Antibody Fv design against ribonuclease P protein

The target is the ribonuclease P protein component from Ignavibacteria.

Target sequence: MKQFGLSTVEKLKRRNEIKKVISFGTTIFSADKKIKAIYFVEENQEKTAVKITPAVFKKLGCAVWRNRIKRLIRESYRLNKHELILKSTRKKKDLKIIFSPQNINEKTNKHVKLDEILPGMLDVINKIKEKI

Starting Fv, numbered sequentially along each chain (H: heavy, L: light, target residues unprefixed): VH: QVQLQQSDAELVKPGASVKISCKASGYNITDTFMHWVKQKPEQGLEWIGYIYAELGLIKYNEKFKGKATLTADKSSSTAYMQLNSLTSEDSAVYFCKMNNVDYWGQGTTLTVSS VL: DIVMTQSQKFMSTSLGNRVSVTCKASQNVDDLLAWFQQKPGQSPKTLIYSANQLNSGVPDRFTGSGSGTDFTLTINNVQSEDLAEYFCQQAPSEPTTFGGGTKLEIK

Computed backbone of the complex, before any changes:
């Protein structure tokens, strides 16, 4: 189970934390226009964490389709998170990130594969890394 | 880099309507929160509302219900605010902004004169 | 609605001085408060978010403090380019509301 998901410390779940990201976070888009990220940066001298969650809205597709997109986003992040986490620790910055599909829905992308998600995810992860 | 470009200044007569546009370069703004803000020199800043067009979410400050109508067009990546039944109290600078600290439009000056 | 009050409408100072701009919320807003700078003829620019977090590209002579209902923006070593109006904004409540602004003059 844990091999396919993020650890508890890496999951952004609390409503107050999500509201802070939505209210004050910085919005960026991947160059391929398939991924949007909203990230919130906070200074933390003692402990740093990078927390993420996928957000896939109900209008985009059925539950099975949406859960597949969430899994692809989590897997893309997990494969590419290490440099970001290392830099956040070195710079003493907490990060909270919401990743969303953009210009992707069940009607236009019924059978989404990792290679459709991964380039956009890598691009936004690198953009966030460069800004911290 | 996202830039928000608003339509030009407007000079209109009382009772008319105006539609102010806000276009993002390079990205589709309908898949994010787009806010509108009114600024008068003597009254400061007032939040009008937001639209998240892709999700069908629209929220208005009660003060502006009936005055403002928020729409967006996905194909042109443009958000719009229509102001109806204009009076001199509507003379102001209007800004669009993304739900983001760095992305404000340049402002659109509206002058309502008799 | 949550009323945001900036009691000083105008402040005057000299280059190099330290000034503090205050903002009071009518209700608790936790740390969900932002500070903006607006120079004449320009759109607002965010200085501080989440009460005390410095926005990217903003000089570190700007600092924010406070939580709950009482907030302060402090400008250390005031520079000529700091001639602007400064606003606070609360984010947690609808409608989101702004302070009335404080105009900083530099002699």
């Amino acid at each position: 189970m844990k091999q396919f998901g993020l650890s508890t410390v890496e999951k952004l779940k609390r409503r107050n934390e999500i509201k802070k990201v939505i209210s004050f976070g910085t919005t960026i888009f991947s160059a391929d226009k398939k991924i949007k990220a909203i990230y919130f940066v906070e200074e933390n001298q003692e402990k740093t964490a990078v927390k993420i969650t996928p957000a896939v809205f109900k209008k985009l597709g059925c539950a099975v389709w949406r859960n597949r997109i969430k899994r692809l986003i989590r897997e893309s992040y997990r494969l590419n998170k290490h440099e970001l986490i290392l830099k956040s620790t070195r710079k003493k910055k907490d990060l909270k990130i919401i990743f969303s599909p953009q210009n992707i829905n069940e009607k236009t992308n019924k059978h989404v594969k990792l290679d459709e998600i991964l380039p956009g995810m890598l691009d936004v992860i690198n953009k966030i890394k460069e800004k911290i | 880099q996202v830039q928000l470009q608003q339509s030009d200044a407007e000079l209109v007569k009382p009772g008319a309507s105006v539609k102010i546009s806000c276009k993002a370069s390079g990205y589709n703004i309908t898949d994010t929160f787009m806010h509108w803000v009114k600024q008068k020199p003597e009254q400061g800043l007032e939040w009008i509302g937001y639209i998240y067009a892709e999700l069908g979410l629209i929220k208005y400050n009660e003060k502006f219900k009936g005055k403002a109508t928020l729409t967006a067009d996905k194909s042109s990546s443009t958000a719009y605010m229509q102001l109806n039944s204009l009076t001199s109290e509507d003379s102001a600078v209007y800004f669009c902004k993304m739900n983001n600290v760095d992305y404000w439009g340049q402002g659109t000056t509206l002058t309502v004169s008799s | 609605d949550i009323v945001m009050t900036q009691s000083q409408k105008f402040m005057s100072t000299s280059l190099g001085n330290r000034v503090s701009v205050t903002c009071k919320a009518s209700q608790n807003v936790d740390d969900l408060l932002a500070w903006f700078q607006q120079k004449p003829g320009q759109s607002p620019k965010t200085l501080i978010y989440s009460a005390n977090q410095l926005n990217s590209g903003v000089p570190d002579r700007f600092t924010g403090s406070g939580s709950g209902t009482d907030f302060t923006l402090t400008i250390n070593n005031v520079q000529s380019e700091d001639l602007a109006e400064y606003f606070c904004q609360q984010a947690p409540s609808e409608p989101t509301t702004f302070g009335g602004g404080t105009k900083l003059e530099i002699k």

All structures and outcomes here come from computation, not measurement.

Round 1 puts glycine in place of H:Leu55 and proline in place of H:Asn100, and the complex is predicted to be less stable. Before, the CDR-H2 leucine rests on Phe57 and the CDR-H3 asparagine on Thr26. The variant cannot be placed reliably, so contacts offer no explanation. The starting design remains the baseline.

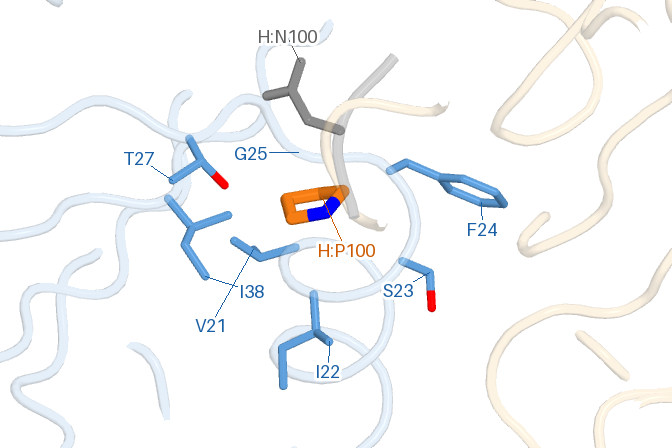
Proline in place of H:Asn100 near Ile22, Gly25 and Thr27, with the old side chain gray, the new one orange and target residues blue. Here and below, any dashes link polar atoms that lie close in one sampled model; the text counts only contacts that most of the models share.

Round 2 has glycine in place of H:Leu55, valine in place of L:Ala91 and phenylalanine in place of L:Pro92. Predicted affinity improves. In CDR-L3, the larger valine keeps alanine's contact with Phe24 and also reaches Ser23, while phenylalanine preserves the backbone hydrogen bond to Lys19. The added packing may outweigh glycine's fainter contact with Phe57 and the loss of L:Gln53's hydrogen bond to the Glu43 backbone. All three changes enter the baseline.

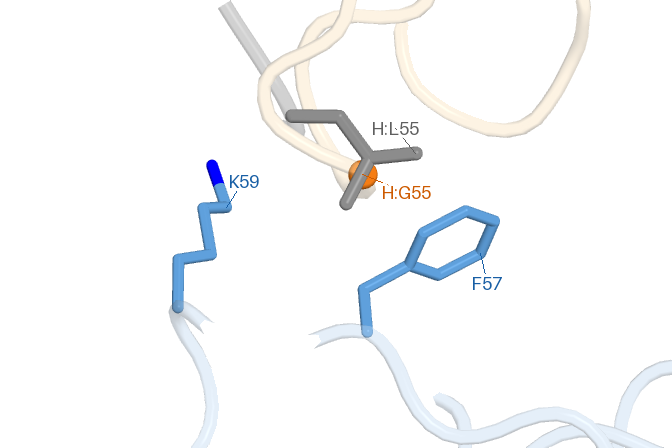
Glycine in place of H:Leu55, beside Phe57 and Lys59.

In round 3, given aspartate in place of each of H:Tyr52, H:Asn100 and L:Ser50, the model expects greatly diminished binding. No dependable pose emerges. In the baseline, the tyrosine hydrogen-bonds to Lys36 and lies against Phe57, the asparagine bonds to the Thr27 backbone, and the serine sits against Phe24 and Phe40. Burying charge beside those rings could be costly. The baseline stays.

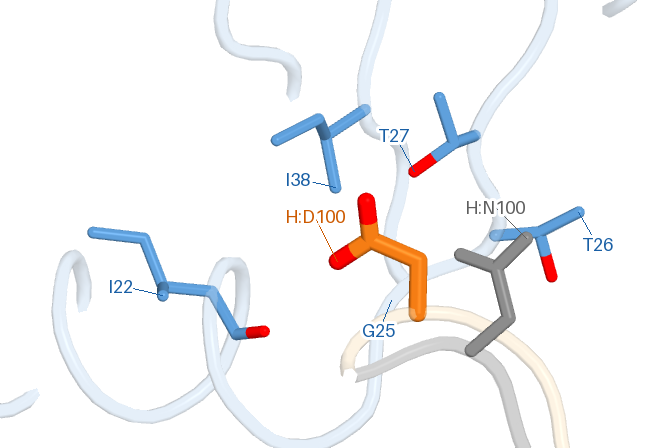
Aspartate in place of H:Asn100, overlaid on the earlier pose near Gly25, Thr26 and Thr27.

With leucine in place of H:Phe33 and arginine in place of H:Gly56 in round 4, the modelled complex forms less readily. The CDR-H1 phenylalanine packs against Ile22, which the smaller leucine only grazes. Glycine brushes Lys59, whereas arginine finds no lasting partner. Lost packing and like-charge repulsion are both plausible causes, and neither change is kept.

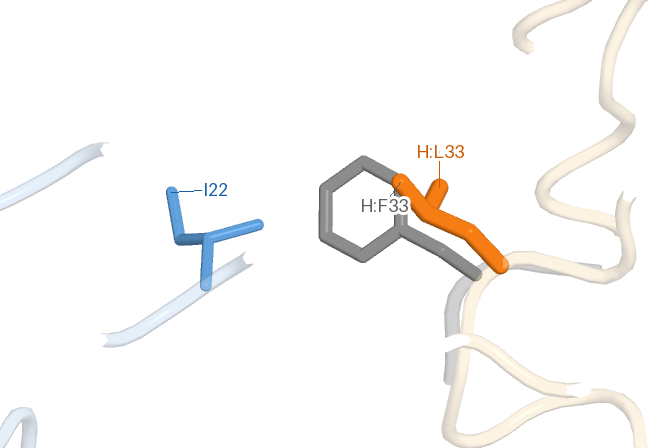
Leucine in place of H:Phe33, beside Ile22.

Once round 5 introduces isoleucine in place of H:Thr32, tyrosine in place of L:Ser50 and lysine in place of L:Ser93, the predicted complex is much less stable. Its pose is uncertain. H:Thr32 and L:Ser93 make only glancing contacts, the former with Thr27 and Lys36, the latter with Lys19. Tyrosine may crowd Phe24 and Phe40, and the new lysine may repel Lys19. All three are dropped.

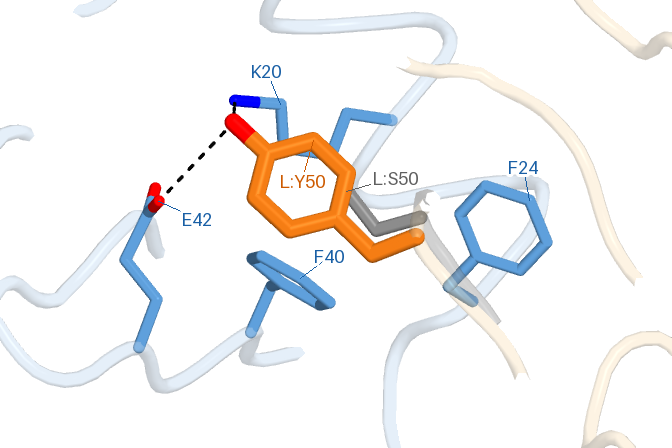
Tyrosine in place of L:Ser50, near Phe24 and Phe40.

For round 6, with proline in place of H:Asn100 and lysine in place of L:Gln53, computed affinity rises. Proline trades the hydrogen bond to Thr27 for packing against Gly25. In CDR-L2, where glutamine only skims the target, lysine lies along Phe40 and forms a salt bridge with Glu42. L:Phe92 gains contact with Asn16 and L:Glu94 pairs with Lys19, although hydrogen bonds from H:Asn99 to Ile22 and L:Phe92 to Lys19 disappear. Both changes are kept. Proline also featured in round 1, so its effect may depend on the accompanying changes.

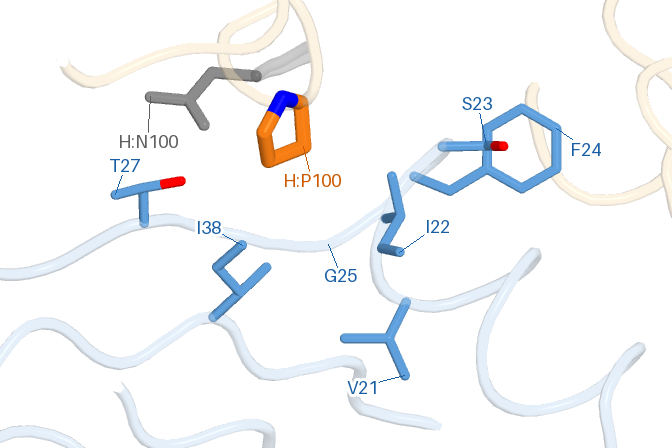
Proline in place of H:Asn100, near Ile22, Gly25 and Thr27.

Given round 7's leucine in place of H:Tyr52 and glycine in place of L:Leu32, expected binding falls sharply, and no reliable pose is found. Leucine lacks the hydroxyl that tyrosine offers Lys36. Glycine removes a CDR-L1 side chain nestled among Asn16, Lys19, Lys20 and Phe24. Either loss could matter, and the baseline stands.

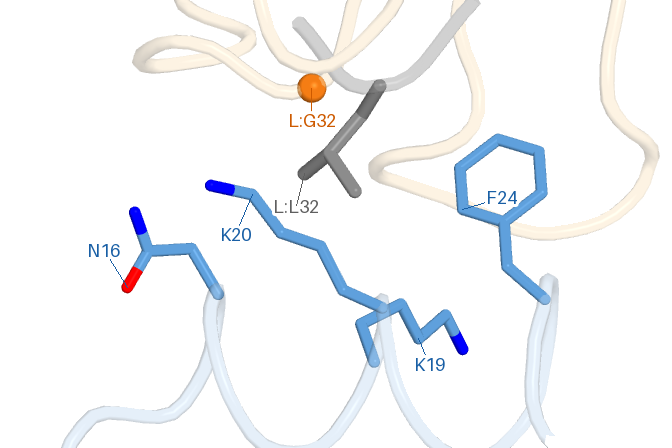
Glycine in place of L:Leu32, among Asn16, Lys19, Lys20 and Phe24.

Upon round 8's serine in place of both H:Asn99 and L:Asp31, plus leucine in place of L:Ser50, the modelled complex forms far less readily. Its arrangement is unresolved. The asparagine touches Ile22 and Ser23 only lightly, but the aspartate has a salt bridge with Lys20 that serine cannot make. Leucine may also be too bulky beside Phe24 and Phe40. Nothing carries forward.

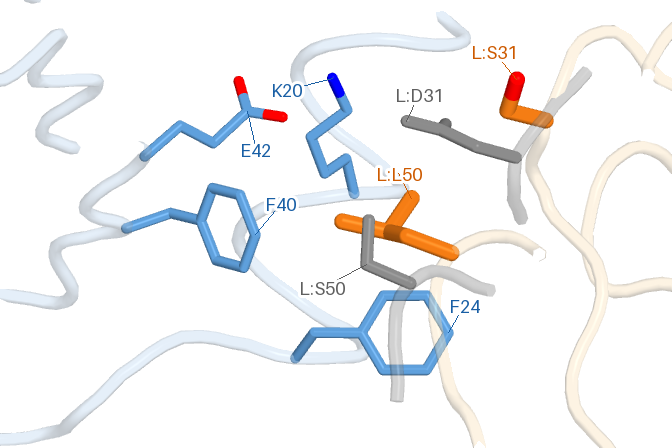
Leucine in place of L:Ser50 and serine in place of L:Asp31, near Lys20, Phe24 and Phe40.

With arginine in place of H:Asn99, glycine in place of L:Tyr49 and tyrosine in place of L:Lys53, round 9 gives a predicted complex that is far less stable. The binder adopts another pose. Arginine bonds to the backbone of Ile22 and Ser23, and the new tyrosine sits by Lys20 and Phe24. These contacts apparently cannot replace the framework tyrosine's packing on Phe24 and Phe40 and the lysine's salt bridge with Glu42. The baseline holds.

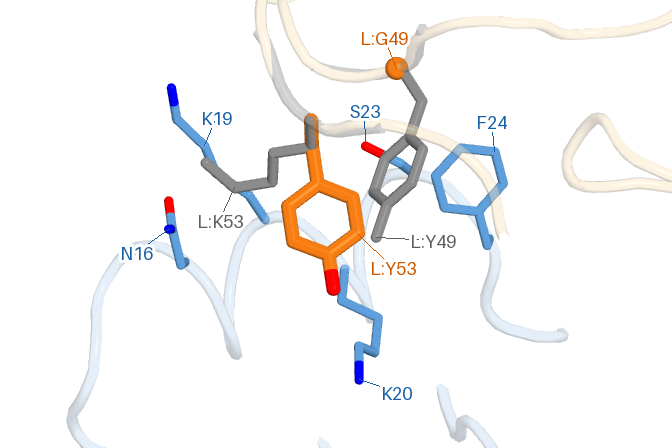
Tyrosine in place of L:Lys53 and glycine in place of L:Tyr49, near Lys20 and Phe24, with the old binder overlaid on the new pose.

Round 10 uses glutamate in place of H:Gly56 and phenylalanine in place of L:Leu33. Predicted affinity is essentially unaltered. Glutamate meets Lys59 more fully than glycine does, though without a salt bridge, and either residue at L:33 hardly reaches Phe24. H:Glu54 gains a backbone hydrogen bond to Lys59, while H:Leu57 leaves Phe57 and L:Glu94 loses Lys19. Gains and losses seem to cancel, and the baseline is unchanged.

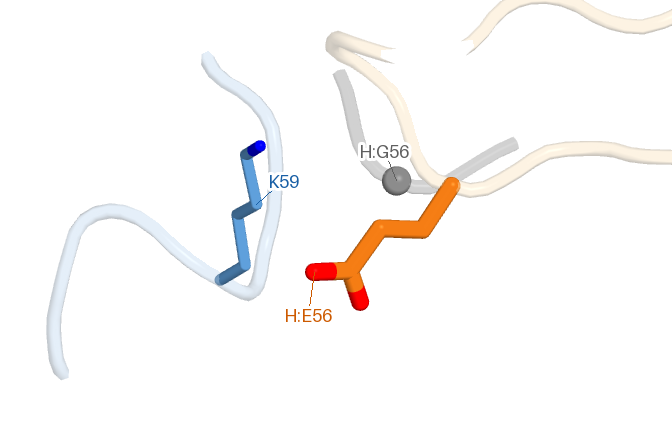
Glutamate in place of H:Gly56, beside Lys59.

Given leucine in place of H:Pro100, valine in place of L:Ala34 and alanine in place of L:Ser50 in round 11, the model expects weaker binding. Leucine contacts Ser23 rather than Gly25, valine still meets Phe24, and alanine keeps Phe24 but loses Phe40. H:Val101 gains Phe24 as L:Val91 loses Ser23. The reshuffled packing presumably fits less well, and it is discarded.

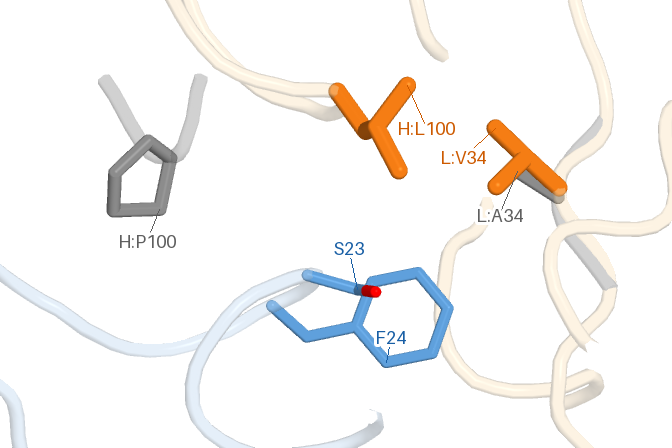
Leucine in place of H:Pro100 and valine in place of L:Ala34, near Ser23 and Phe24, with the old binder overlaid on the new pose.

After round 12 puts serine in place of H:Asp31, asparagine in place of H:Gly55 and methionine in place of L:Leu32, the modelled complex forms much less readily. No pose is trustworthy. The glycine is marginal to the interface, but the aspartate engages Phe29, Lys36 and Gln102, and the leucine fits against Lys20 and Phe24. Disturbing those well-connected positions may be responsible. The baseline remains.

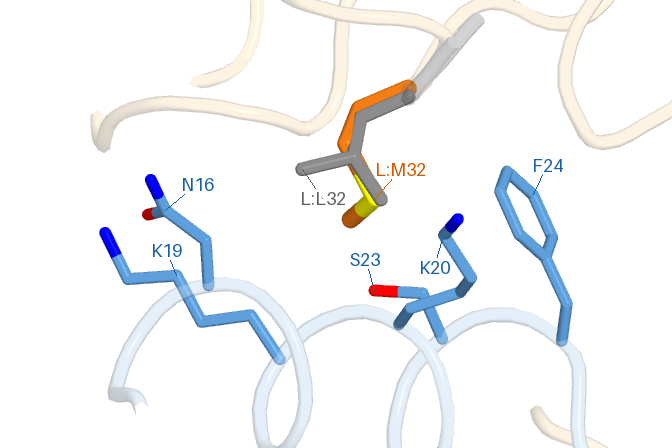
Methionine in place of L:Leu32, near Asn16, Lys20 and Phe24.

If the binder acquires round 13's histidine in place of H:Pro100, arginine in place of L:Ser50 and tyrosine in place of L:Phe92, the complex is predicted to be far less stable. The model settles on no clear pose. Tyrosine is a modest change at a position contacting Arg15 and Asn16, so histidine against Gly25, or arginine against Phe24 and Phe40, seems the likelier trouble. None is retained.

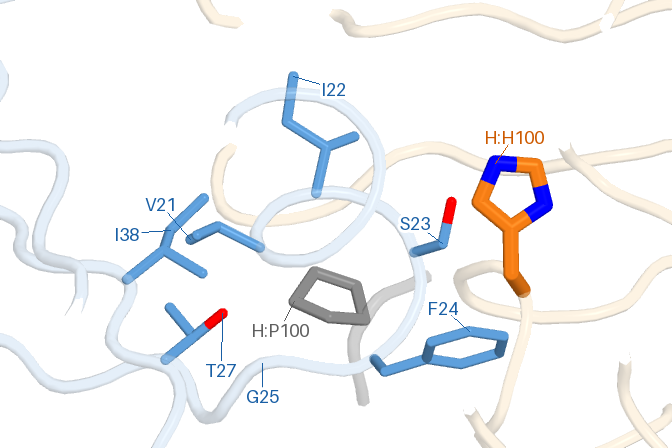
Histidine in place of H:Pro100, overlaid on the earlier pose near Ile22, Gly25 and Thr27.

With phenylalanine in place of H:Thr32 and glutamate in place of H:Ala53 in round 14, predicted affinity improves. The threonine has no consistent contact, whereas the aromatic ring packs against Thr27 and Phe29. Glutamate retains alanine's backbone hydrogen bond to Lys59 and adds a salt bridge to it. Either addition could account for the gain, and both join the baseline.

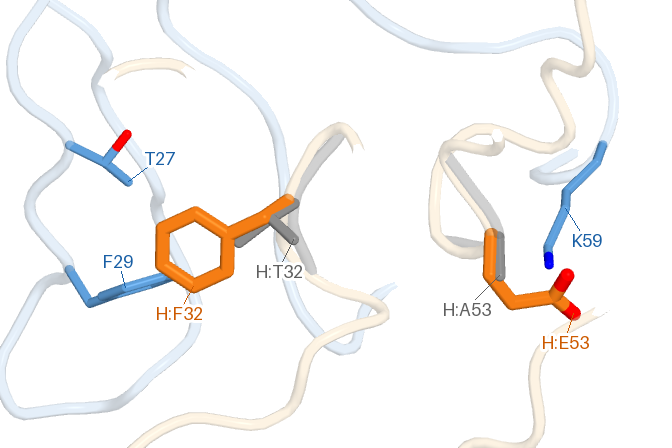
Phenylalanine in place of H:Thr32 and glutamate in place of H:Ala53, with Thr27, Phe29 and Lys59.

Given round 15's tyrosine in place of H:Phe33, alanine in place of H:Glu54 and proline in place of H:Val101, the model expects stronger binding. Tyrosine maintains the Ile22 packing, H:54 stays peripheral near Lys59, and proline grazes Gly25 through Thr27 where valine has no steady contact. The clearer gains are next door: H:Asn99 bonds to the Ser23 backbone, and H:Pro100 meets Ile22 and forms a backbone hydrogen bond with Thr27. Adjacent prolines may hold CDR-H3 in a suitable shape. All three changes are adopted.

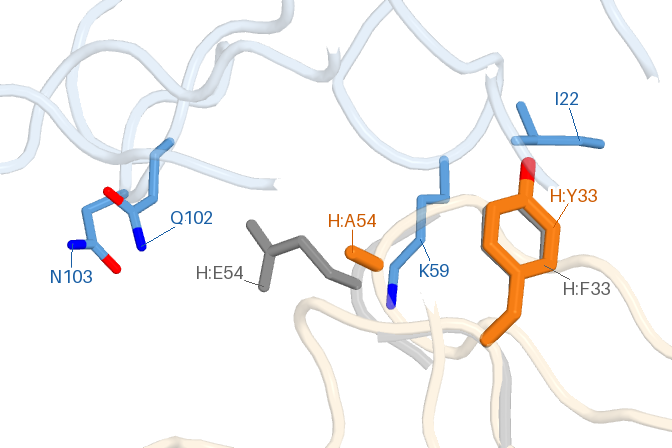
Alanine in place of H:Glu54 and tyrosine in place of H:Phe33, with Ile22, Lys59 and Gln102.

Upon round 16's aspartate in place of both H:Phe32 and L:Leu32, with lysine in place of H:Gly55, the modelled complex forms far less readily. The pose shifts, and H:Asp32, H:Lys55 and L:Asp32 pair with Lys47, Glu10 and Lys91 respectively. These salt bridges apparently do not compensate for the lost packing on Phe29 and Phe24. The changes are dropped.

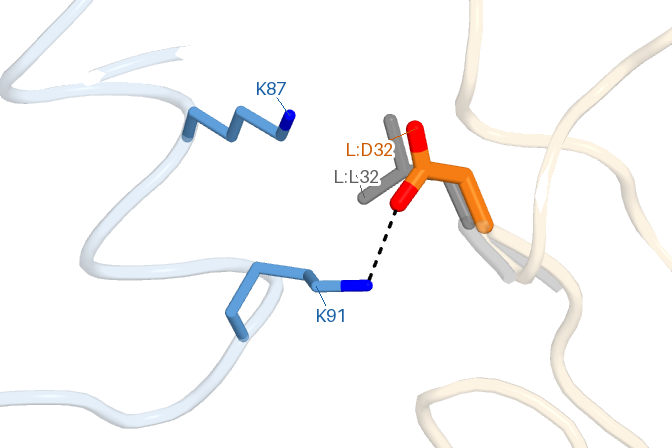
Aspartate in place of L:Leu32, near Lys87 and Lys91, with the old binder overlaid on the new pose.

The best design is that of round 15, which accumulates the changes from rounds 2, 6, 14 and 15. It has a confidently modelled interface and is predicted to bind far better than the start.

Final sequence: VH: QVQLQQSDAELVKPGASVKISCKASGYNITDFYMHWVKQKPEQGLEWIGYIYEAGGLIKYNEKFKGKATLTADKSSSTAYMQLNSLTSEDSAVYFCKMNPPDYWGQGTTLTVSS VL: DIVMTQSQKFMSTSLGNRVSVTCKASQNVDDLLAWFQQKPGQSPKTLIYSANKLNSGVPDRFTGSGSGTDFTLTINNVQSEDLAEYFCQQVFSEPTTFGGGTKLEIK

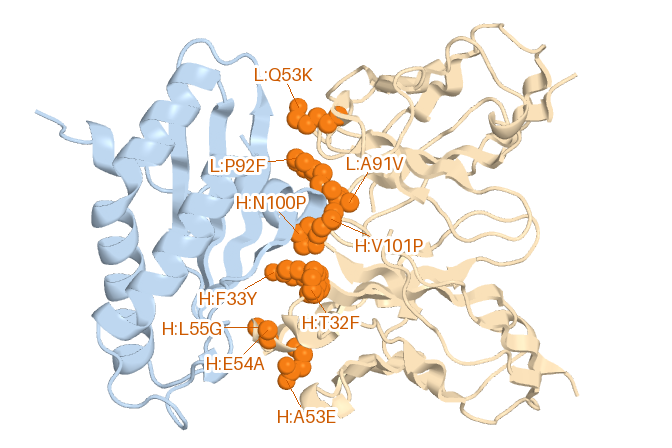
The final complex, target pale blue and binder pale orange, with side chains that differ from the start as orange spheres.

The predictions favor close packing around the target's Phe24, with leucine at L:32, tyrosine at L:49, valine at L:91 and small residues at L:34 and L:50. On the heavy chain, they favor aromatic rings at H:27 and H:32 against Phe29, at H:33 against Ile22 and at H:52 against Phe57, along with prolines at H:100 and H:101 beside Gly25 through Thr27. Polar residues suit the model where they have specific partners: H:Asp31 with Lys36 and Gln102, H:Glu53 with Lys59, L:Asp31 with Lys20, and L:Lys53 beside Glu42.

The predictions disfavor bulk or charge at L:50, stripping the side chains from L:32 or L:49, and trading nonpolar packing for charge. Every round combines changes, so these preferences for individual positions remain inferences.